# Substitutions in a minibinder against a YCII-related protein

The surface covered by the binder combines a helical face, the edges of nearby strands and two loops, and it mixes polar and charged side chains with a few hydrophobic ones. It belongs to a YCII-related domain-containing protein from Paenibacillaceae, and the binder is a helical miniprotein of 92 residues. All structures are computed rather than measured, as is every verdict on whether a substitution strengthens binding, weakens it or leaves it alone.

Target sequence: MKLFAVFLRNQNQEHAQEHLQAHIDYLSGLRAEGKVLANGRLLEGWGGIVLFRGSNLDEVLELVKQDPFVIHEVRSYEIFEWDAKWAPNVTIS

Starting binder: MSLREELLEALDDLEAMLRYARARGDEEMIRAVRADIVLYRAILADVDAGNEAKARRELELMEDEGAFNFPEEFRRELAREARREERERRRR

Here is the predicted structure of the unmutated complex.
């Protein structure tokens, strides 16, 4: 399995309120399925990062496109395959 | 501090940032600040309609999910800088 760093940049965020819960639920579901290892906001603003686990870019891209924030153009995305180096005490299941 | 006061303080910060961005002709910053103003005003409208529990939940979820362009601590820093620059411009 490969790792992908996904940057979700705020775009038309004045519409975020309408889609916020659906976006939260979508990412929560992906975390529960093991497809998203972590996600969180950038403390300096402008959006968030989502760390995906997947077989290939096409799989991750299709999942990112189904995010309600992406569907409704609340956020744009950039996807980078990432060769992560893990600290010895980090557990990835 | 009440939720209403908290939202009004955030809006005051954003207005200071907006004045600064306009003075510099920074169109991208103007648009980004205005978007956050729209979001805070919508939450404030829920408070004024008597839906304070809903408004608190929305504010917390939006912050936690990064829906604002300017999260609270970063917003306060930028507003402080904007106000300082405004004062310095007046002294020249």

In the starting model, binder helix 2 lies against target R9, Q13, E14 and W46. Helix 3 meets target Q17, L20, H23, I24, R41 and R75, while the following loop and the start of helix 4 reach target N10 and the E44–W46 loop. All substitutions are in the binder. Each mutant is compared with its parent, the best design up to that point.

## 1. D64Q

Binder D64, in helix 3, only grazes target R41. Predicted affinity is essentially unchanged with glutamine, and the parent is kept. Q64 is just as marginal a contact, which suggests that the negative charge here contributes little.

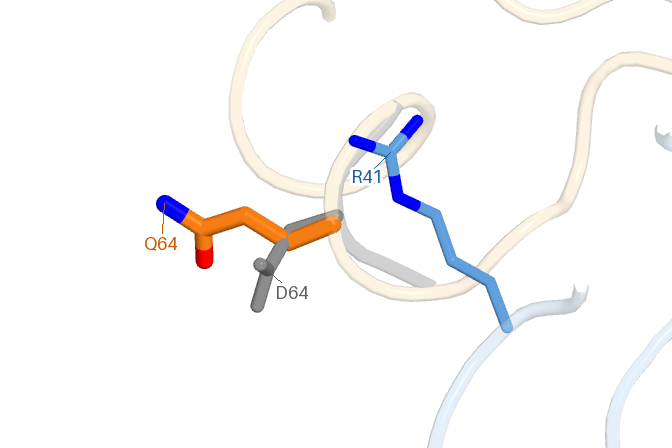
D64Q beside target R41, with the old side chain in gray, the new one in orange and target residues in blue. In every panel, a dashed line is a polar contact in that particular model; the discussion ignores those that don't recur across predictions.

## 2. L39F

Binder L39, in helix 2, packs against target Q13 and E14. Phenylalanine is strongly disfavored by the calculation, and the mutant has no reliable bound model. A rigid aromatic ring may be too bulky for the space that leucine fills.

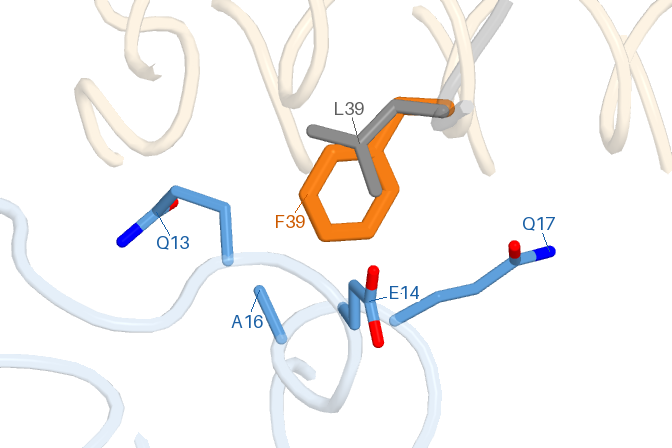
L39F with target Q13, E14, A16 and Q17.

## 3. M62S

From helix 3, binder M62 rests on target Q17 and L20. Predicted affinity is lower with serine, and the calculation cannot place the binder with confidence. A short, polar side chain probably fails to replace methionine's hydrophobic packing.

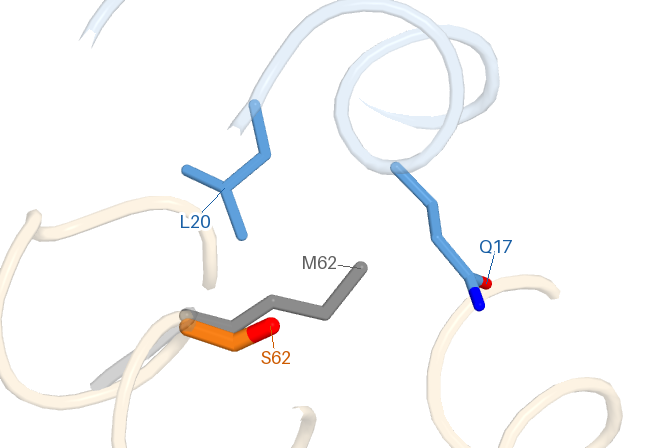
M62S with target Q17 and L20.

## 4. D36N

Binder D36, in helix 2, makes no consistent contact with the target. With asparagine, predicted affinity is much lower and no dependable complex emerges. The contacts do not explain this, although the charge might help to organize the binder itself.

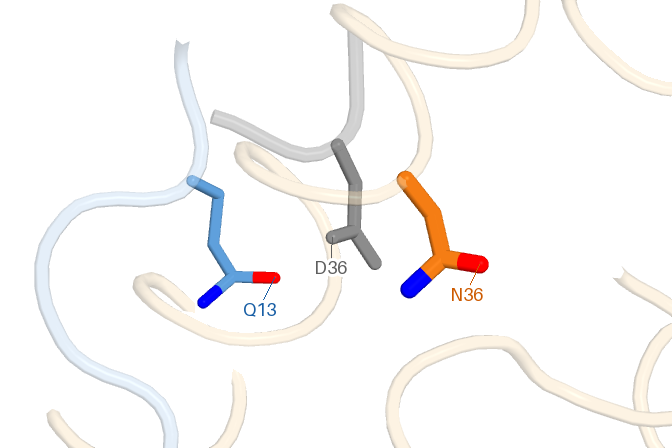
D36N near target Q13.

## 5. F74K

Binder F74, in helix 4, lies against target E44. The calculation strongly favors lysine, and this mutant becomes the parent. K74 forms a salt bridge with E44, and the backbone of binder F68 gains a hydrogen bond to target N10. A positive charge is plausibly a better partner than a nonpolar ring for this acidic loop residue.

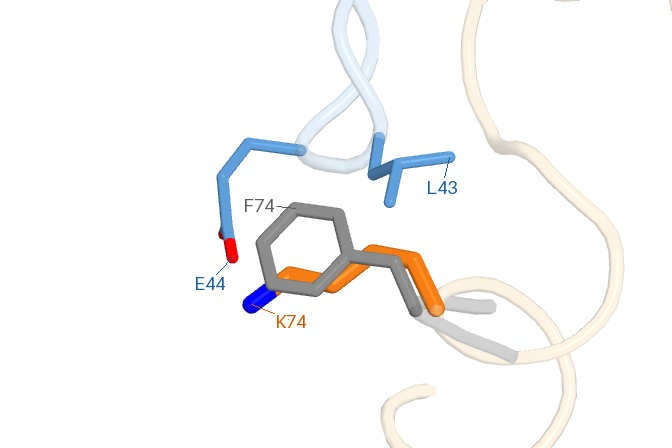
F74K with target L43 and E44.

## 6. E65N

Binder E65, at the end of helix 3, packs against target L20, H23 and I24. It also hydrogen-bonds to H23 and, through its backbone, to target R75. Predicted affinity is higher with asparagine, so E65N joins F74K in the parent.

N65 gives up H23 but keeps the other contacts. Elsewhere, binder N69 gains packing on target Q13, and binder P71 loses it on target E44. A shorter, neutral side chain may be easier to accommodate beside hydrophobic L20 and I24 than a carboxylate.

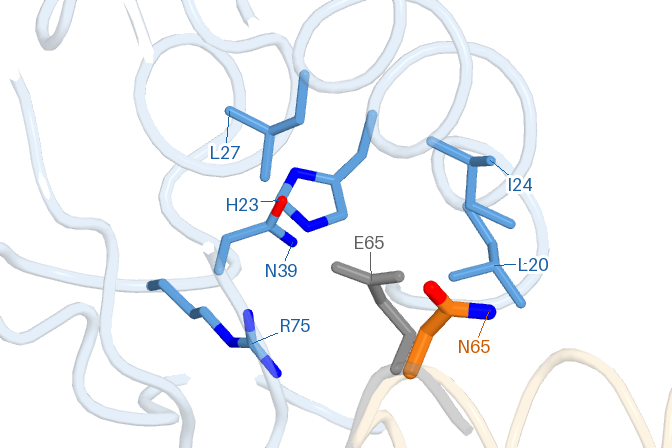
E65N with target L20, H23, I24, L27, N39 and R75.

## 7. N69Q

In the loop after helix 3, binder N69 hydrogen-bonds to target N10, packs on Q13 and pairs backbone to backbone with W46. Glutamine is disfavored by the calculation. Q69 keeps both hydrogen bonds but packs on W46 instead of Q13, and binder A67 loses its backbone hydrogen bond to Q13. The extra methylene seems to disturb the loop's fit, despite added contacts from helix 2 to target R9 and E14.

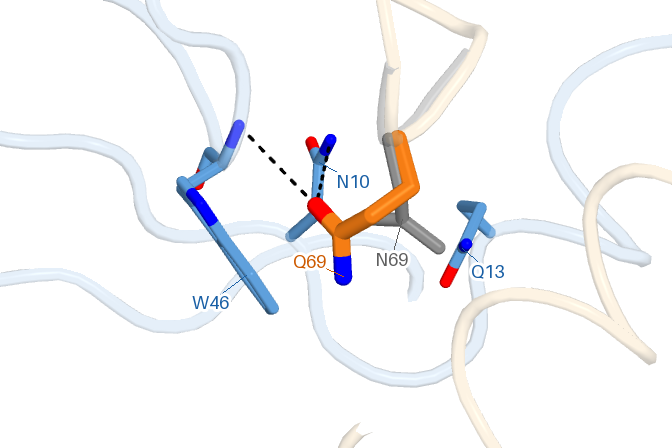
N69Q with target N10, Q13 and W46.

## 8. V38F+E58Y

Binder V38, in helix 2, packs on target E14, and binder E58, in helix 3, hydrogen-bonds to target Q17. The double mutant has lower predicted affinity. F38 still lies against E14, whereas Y58 packs on Q17 without the hydrogen bond. That loss is a possible cause, but this mutant alone cannot separate the substitutions.

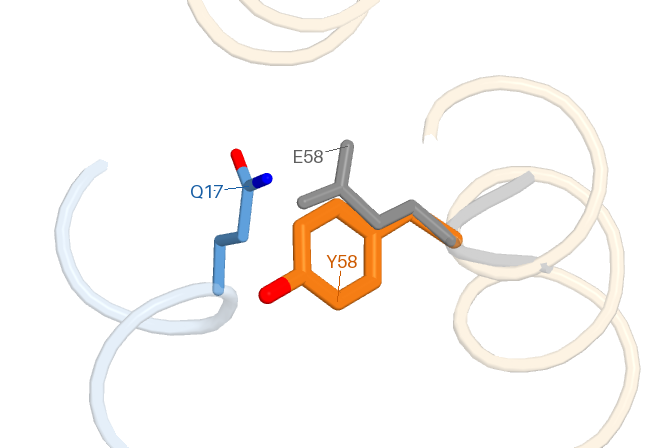
E58Y, one of the two substitutions, with target Q17.

## 9. V38H

Here binder V38, which contacts target E14, is replaced on its own. The calculation finds little difference with histidine, and the parent stays. H38 also packs on E14, though binder N69 loses its packing on target Q13. The position appears to accept a larger, more polar side chain without profiting from it.

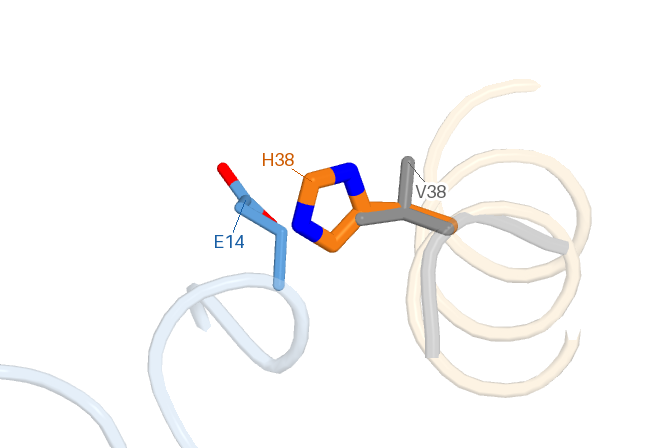
V38H with target E14.

## 10. E58Y

Tyrosine now replaces binder E58, the hydrogen-bond partner of target Q17, with V38 left in place. Predicted affinity is lower. Y58 again offers only packing, and binder A35 loses contact with target Q13. E58Y is therefore enough to produce a decline like that of mutant 8, probably because the carboxylate suits the amide of Q17 better than a ring does.

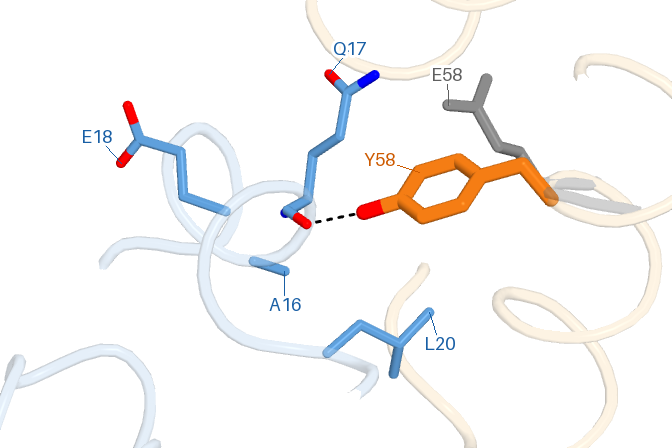
E58Y with target A16, Q17, E18 and L20.

## 11. K74F

This substitution restores phenylalanine at binder position 74, where lysine forms a salt bridge with target E44. The reversal is disfavored by the calculation. F74 merely packs on E44, and binder G66 loses its backbone hydrogen bond to target N10. Added packing on target W46, E14 and L20 does not compensate, supporting the inference that charge pairing helps here with N65 present too.

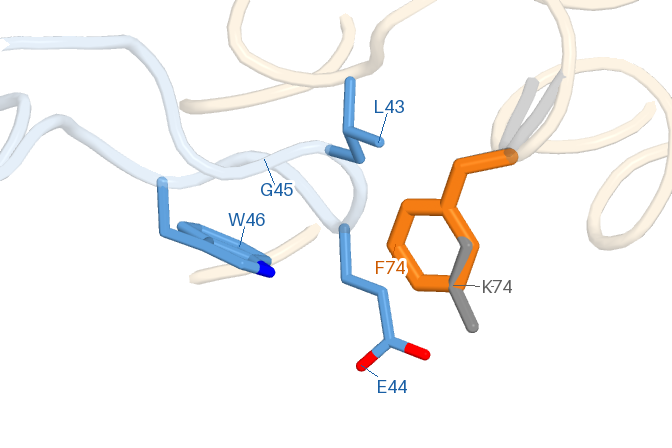
K74F with target L43, E44, G45 and W46.

## 12. M62A+E63D

In helix 3, binder M62 packs on target Q17 and L20, while binder E63 holds target R41 through a salt bridge and a backbone hydrogen bond. Predicted affinity is much lower for the pair. A62 hardly reaches L20, whereas D63 keeps both links to R41. Lost packing would agree with M62S, but a cost from the shorter acid cannot be excluded.

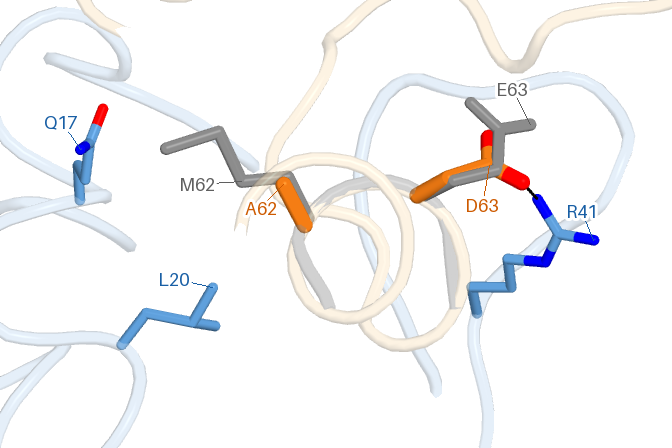
M62A+E63D with target Q17, L20 and R41.

## 13. R31S+E63I

Binder R31, in helix 2, has no regular partner on the target, and binder E63 makes its two links to target R41. The calculation strongly disfavors this combination. S31 has no steady contact either, and I63 keeps only the backbone bond.

Binder A35 and P71 gain packing, but the backbone bond from binder N69 to target W46 and the salt bridge from binder K74 to target E44 both disappear. The weakened polar network may be responsible, though neither substitution is isolated.

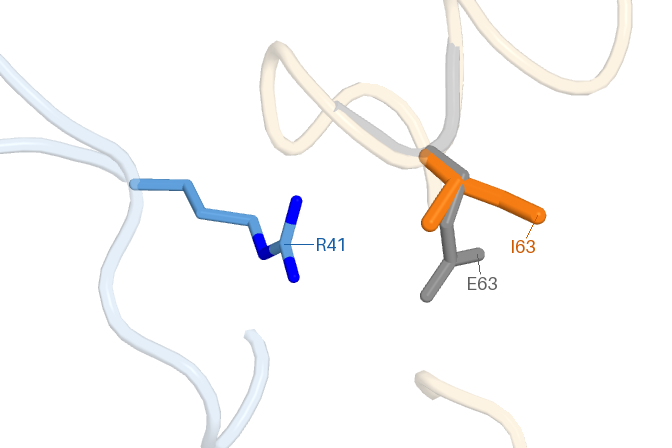
E63I, one of the two substitutions, with target R41.

## 14. E63N+N69K

These substitutions replace binder E63, the partner of target R41, and binder N69, which contacts target N10, Q13 and W46. Predicted affinity is far lower, with no trustworthy model of the complex. Removing an acid beside R41 and putting a long cation into the loop could each be costly.

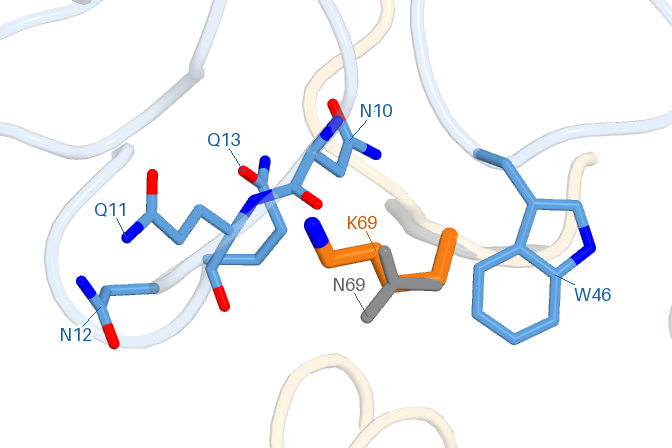
N69K with target N10, Q11, N12, Q13 and W46, the mutant being overlaid on the earlier design's pose.

## 15. N69P

Binder N69 uses its side chain and backbone to engage target N10, Q13 and W46. Proline is heavily disfavored by the calculation, which settles on no clear binding mode. Proline has neither a side-chain amide nor a backbone NH, and it restricts backbone geometry, so it probably cannot sustain this loop's interactions.

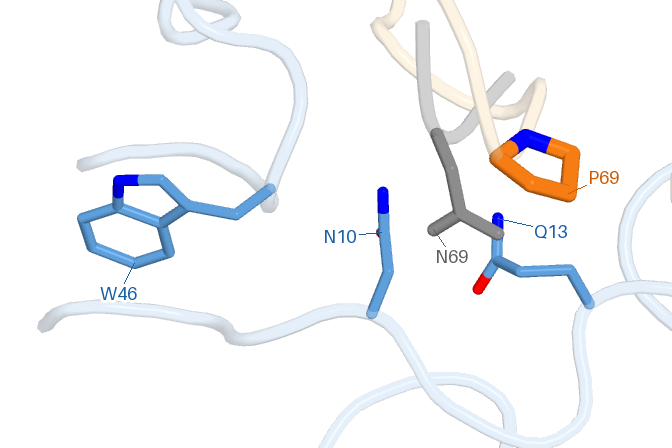
N69P with target N10, Q13 and W46.

## 16. G66Q

Binder G66 begins the loop, and its backbone hydrogen-bonds to target N10 and R75. Glutamine makes predicted affinity much lower. Q66 keeps those bonds, packs on target R41, G45 and G47, and hydrogen-bonds to the backbone of target L42.

However, binder A32 and N69 lose their contacts with target W46, and binder E63 loses its salt bridge. The new side chain may be wedging the surfaces apart, or the turn may need glycine's conformational freedom.

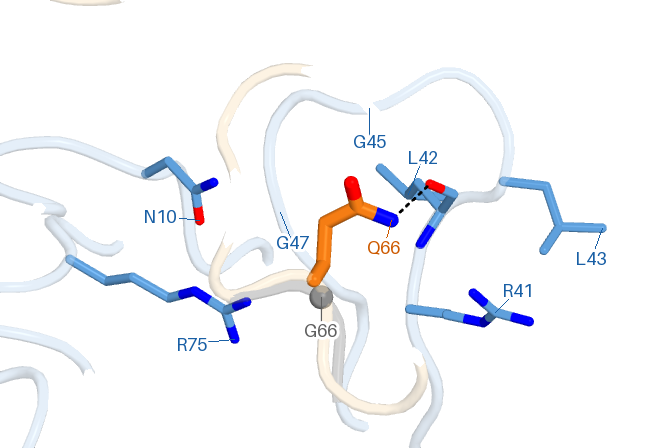
G66Q with target N10, R41, L42, L43, G45, G47 and R75.

## 17. A32S+N69D

Binder A32, in helix 2, packs on target W46, and binder N69 contacts target N10, Q13 and W46. Together the substitutions are strongly disfavored by the calculation. S32 only brushes Q13, and D69 hydrogen-bonds to N10 and Q13, so neither holds W46.

A few contacts appear elsewhere, including binder D36 to target Q13, while binder L61, E63 and A67 each lose one. The interface seems to shift unfavorably, but the cause cannot be assigned to either substitution.

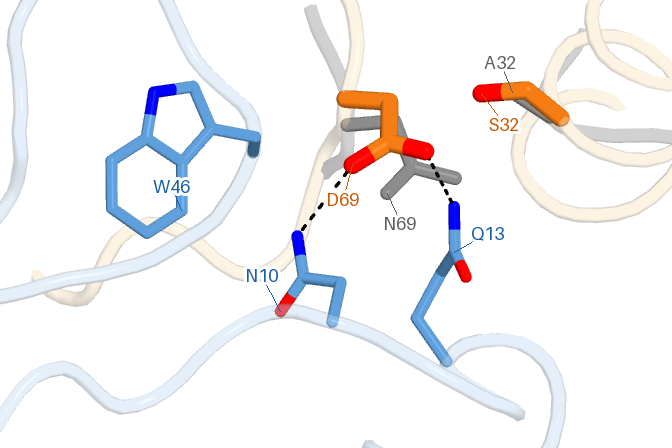
A32S+N69D with target N10, Q13 and W46.

## 18. R31K+A32F

Of these helix 2 neighbors, binder R31 lacks a steady target contact and binder A32 packs on target W46. Predicted affinity is higher, and both substitutions enter the parent. K31 hydrogen-bonds to target N12 and the backbone of Q11, while F32 lightly touches target N10 and Q11. Binder D64 gains a backbone bond to target R41, and binder A35 and P71 gain packing on target E14 and E44, respectively.

Binder L61 leaves target I24, and both the E63 salt bridge and the N69 backbone bond to target W46 are lost, so these contacts are not indispensable. The new hold on the Q11–N12 loop may outweigh them, although neither substitution can be credited alone.

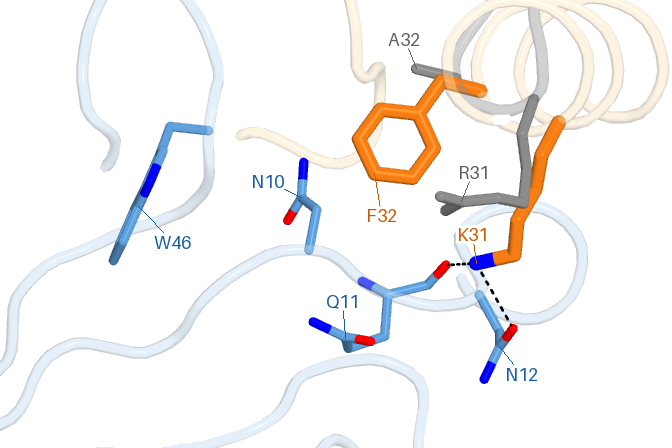
R31K+A32F with target N10, Q11, N12 and W46.

## 19. A67L+P71V

In the binder loop, A67 makes a backbone hydrogen bond to target Q13, and P71 packs on target E44 and G45. The calculation strongly disfavors the pair and yields no reliable complex. Leucine may crowd the loop, or removing proline may loosen it.

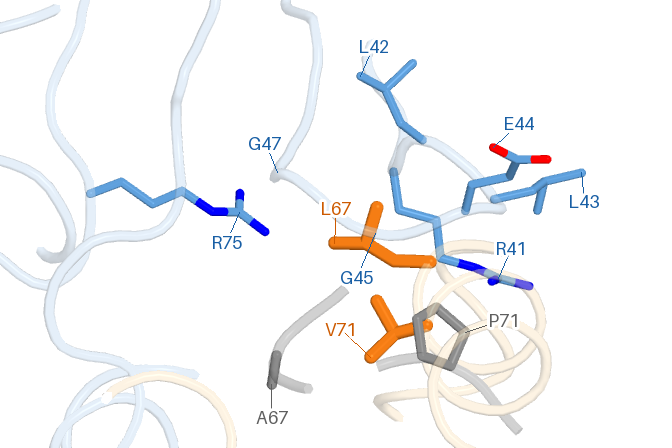
A67L+P71V with target R41, L42, L43, E44, G45, G47 and R75, the mutant being overlaid on the earlier design's pose.

## The best design and what the target wants

The best design is mutant 18, which carries R31K+A32F+E65N+F74K. Its predicted affinity is much higher than that of the starting binder, and its interface is modelled with confidence.

Final binder: MSLREELLEALDDLEAMLRYARARGDEEMIKFVRADIVLYRAILADVDAGNEAKARRELELMEDNGAFNFPEEKRRELAREARREERERRRR

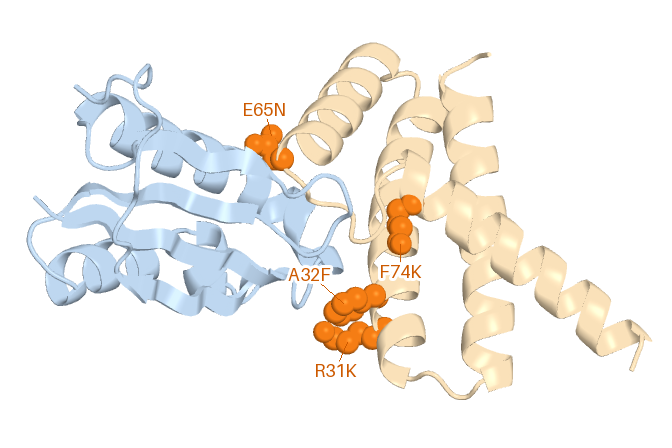
The final complex, with the target in pale blue, the binder in pale orange and side chains that differ from the start as orange spheres.

Along the target's helical face, the predictions favor leucine at binder position 39 against Q13 and E14, a long hydrophobic side chain at 62 against Q17 and L20, and a short neutral amide at 65 against L20 and I24. Glutamate is preferred to tyrosine at binder position 58, while 38 accepts histidine and 64 accepts glutamine.

Around the target's loops, the predictions favor K31 together with F32 beside Q11 and N12. They also favor lysine at binder position 74 near target E44, although that salt bridge is not among the final model's steady contacts. Backbone hydrogen bonds from binder residues 63–67 to target R41, R75 and Q13 carry much of the remaining interface, along with binder N69 on target N10, P71 on target E44 and G45, and E28 on target R9.

The predictions argue against enlarging binder L39, shrinking M62, neutralizing D36, adding a side chain at G66 or replacing N69. E63, A67 and P71 are also best retained, though they were changed only in double mutants. Added contacts offer no guarantee of higher predicted affinity when they disturb the fit of the binder loop.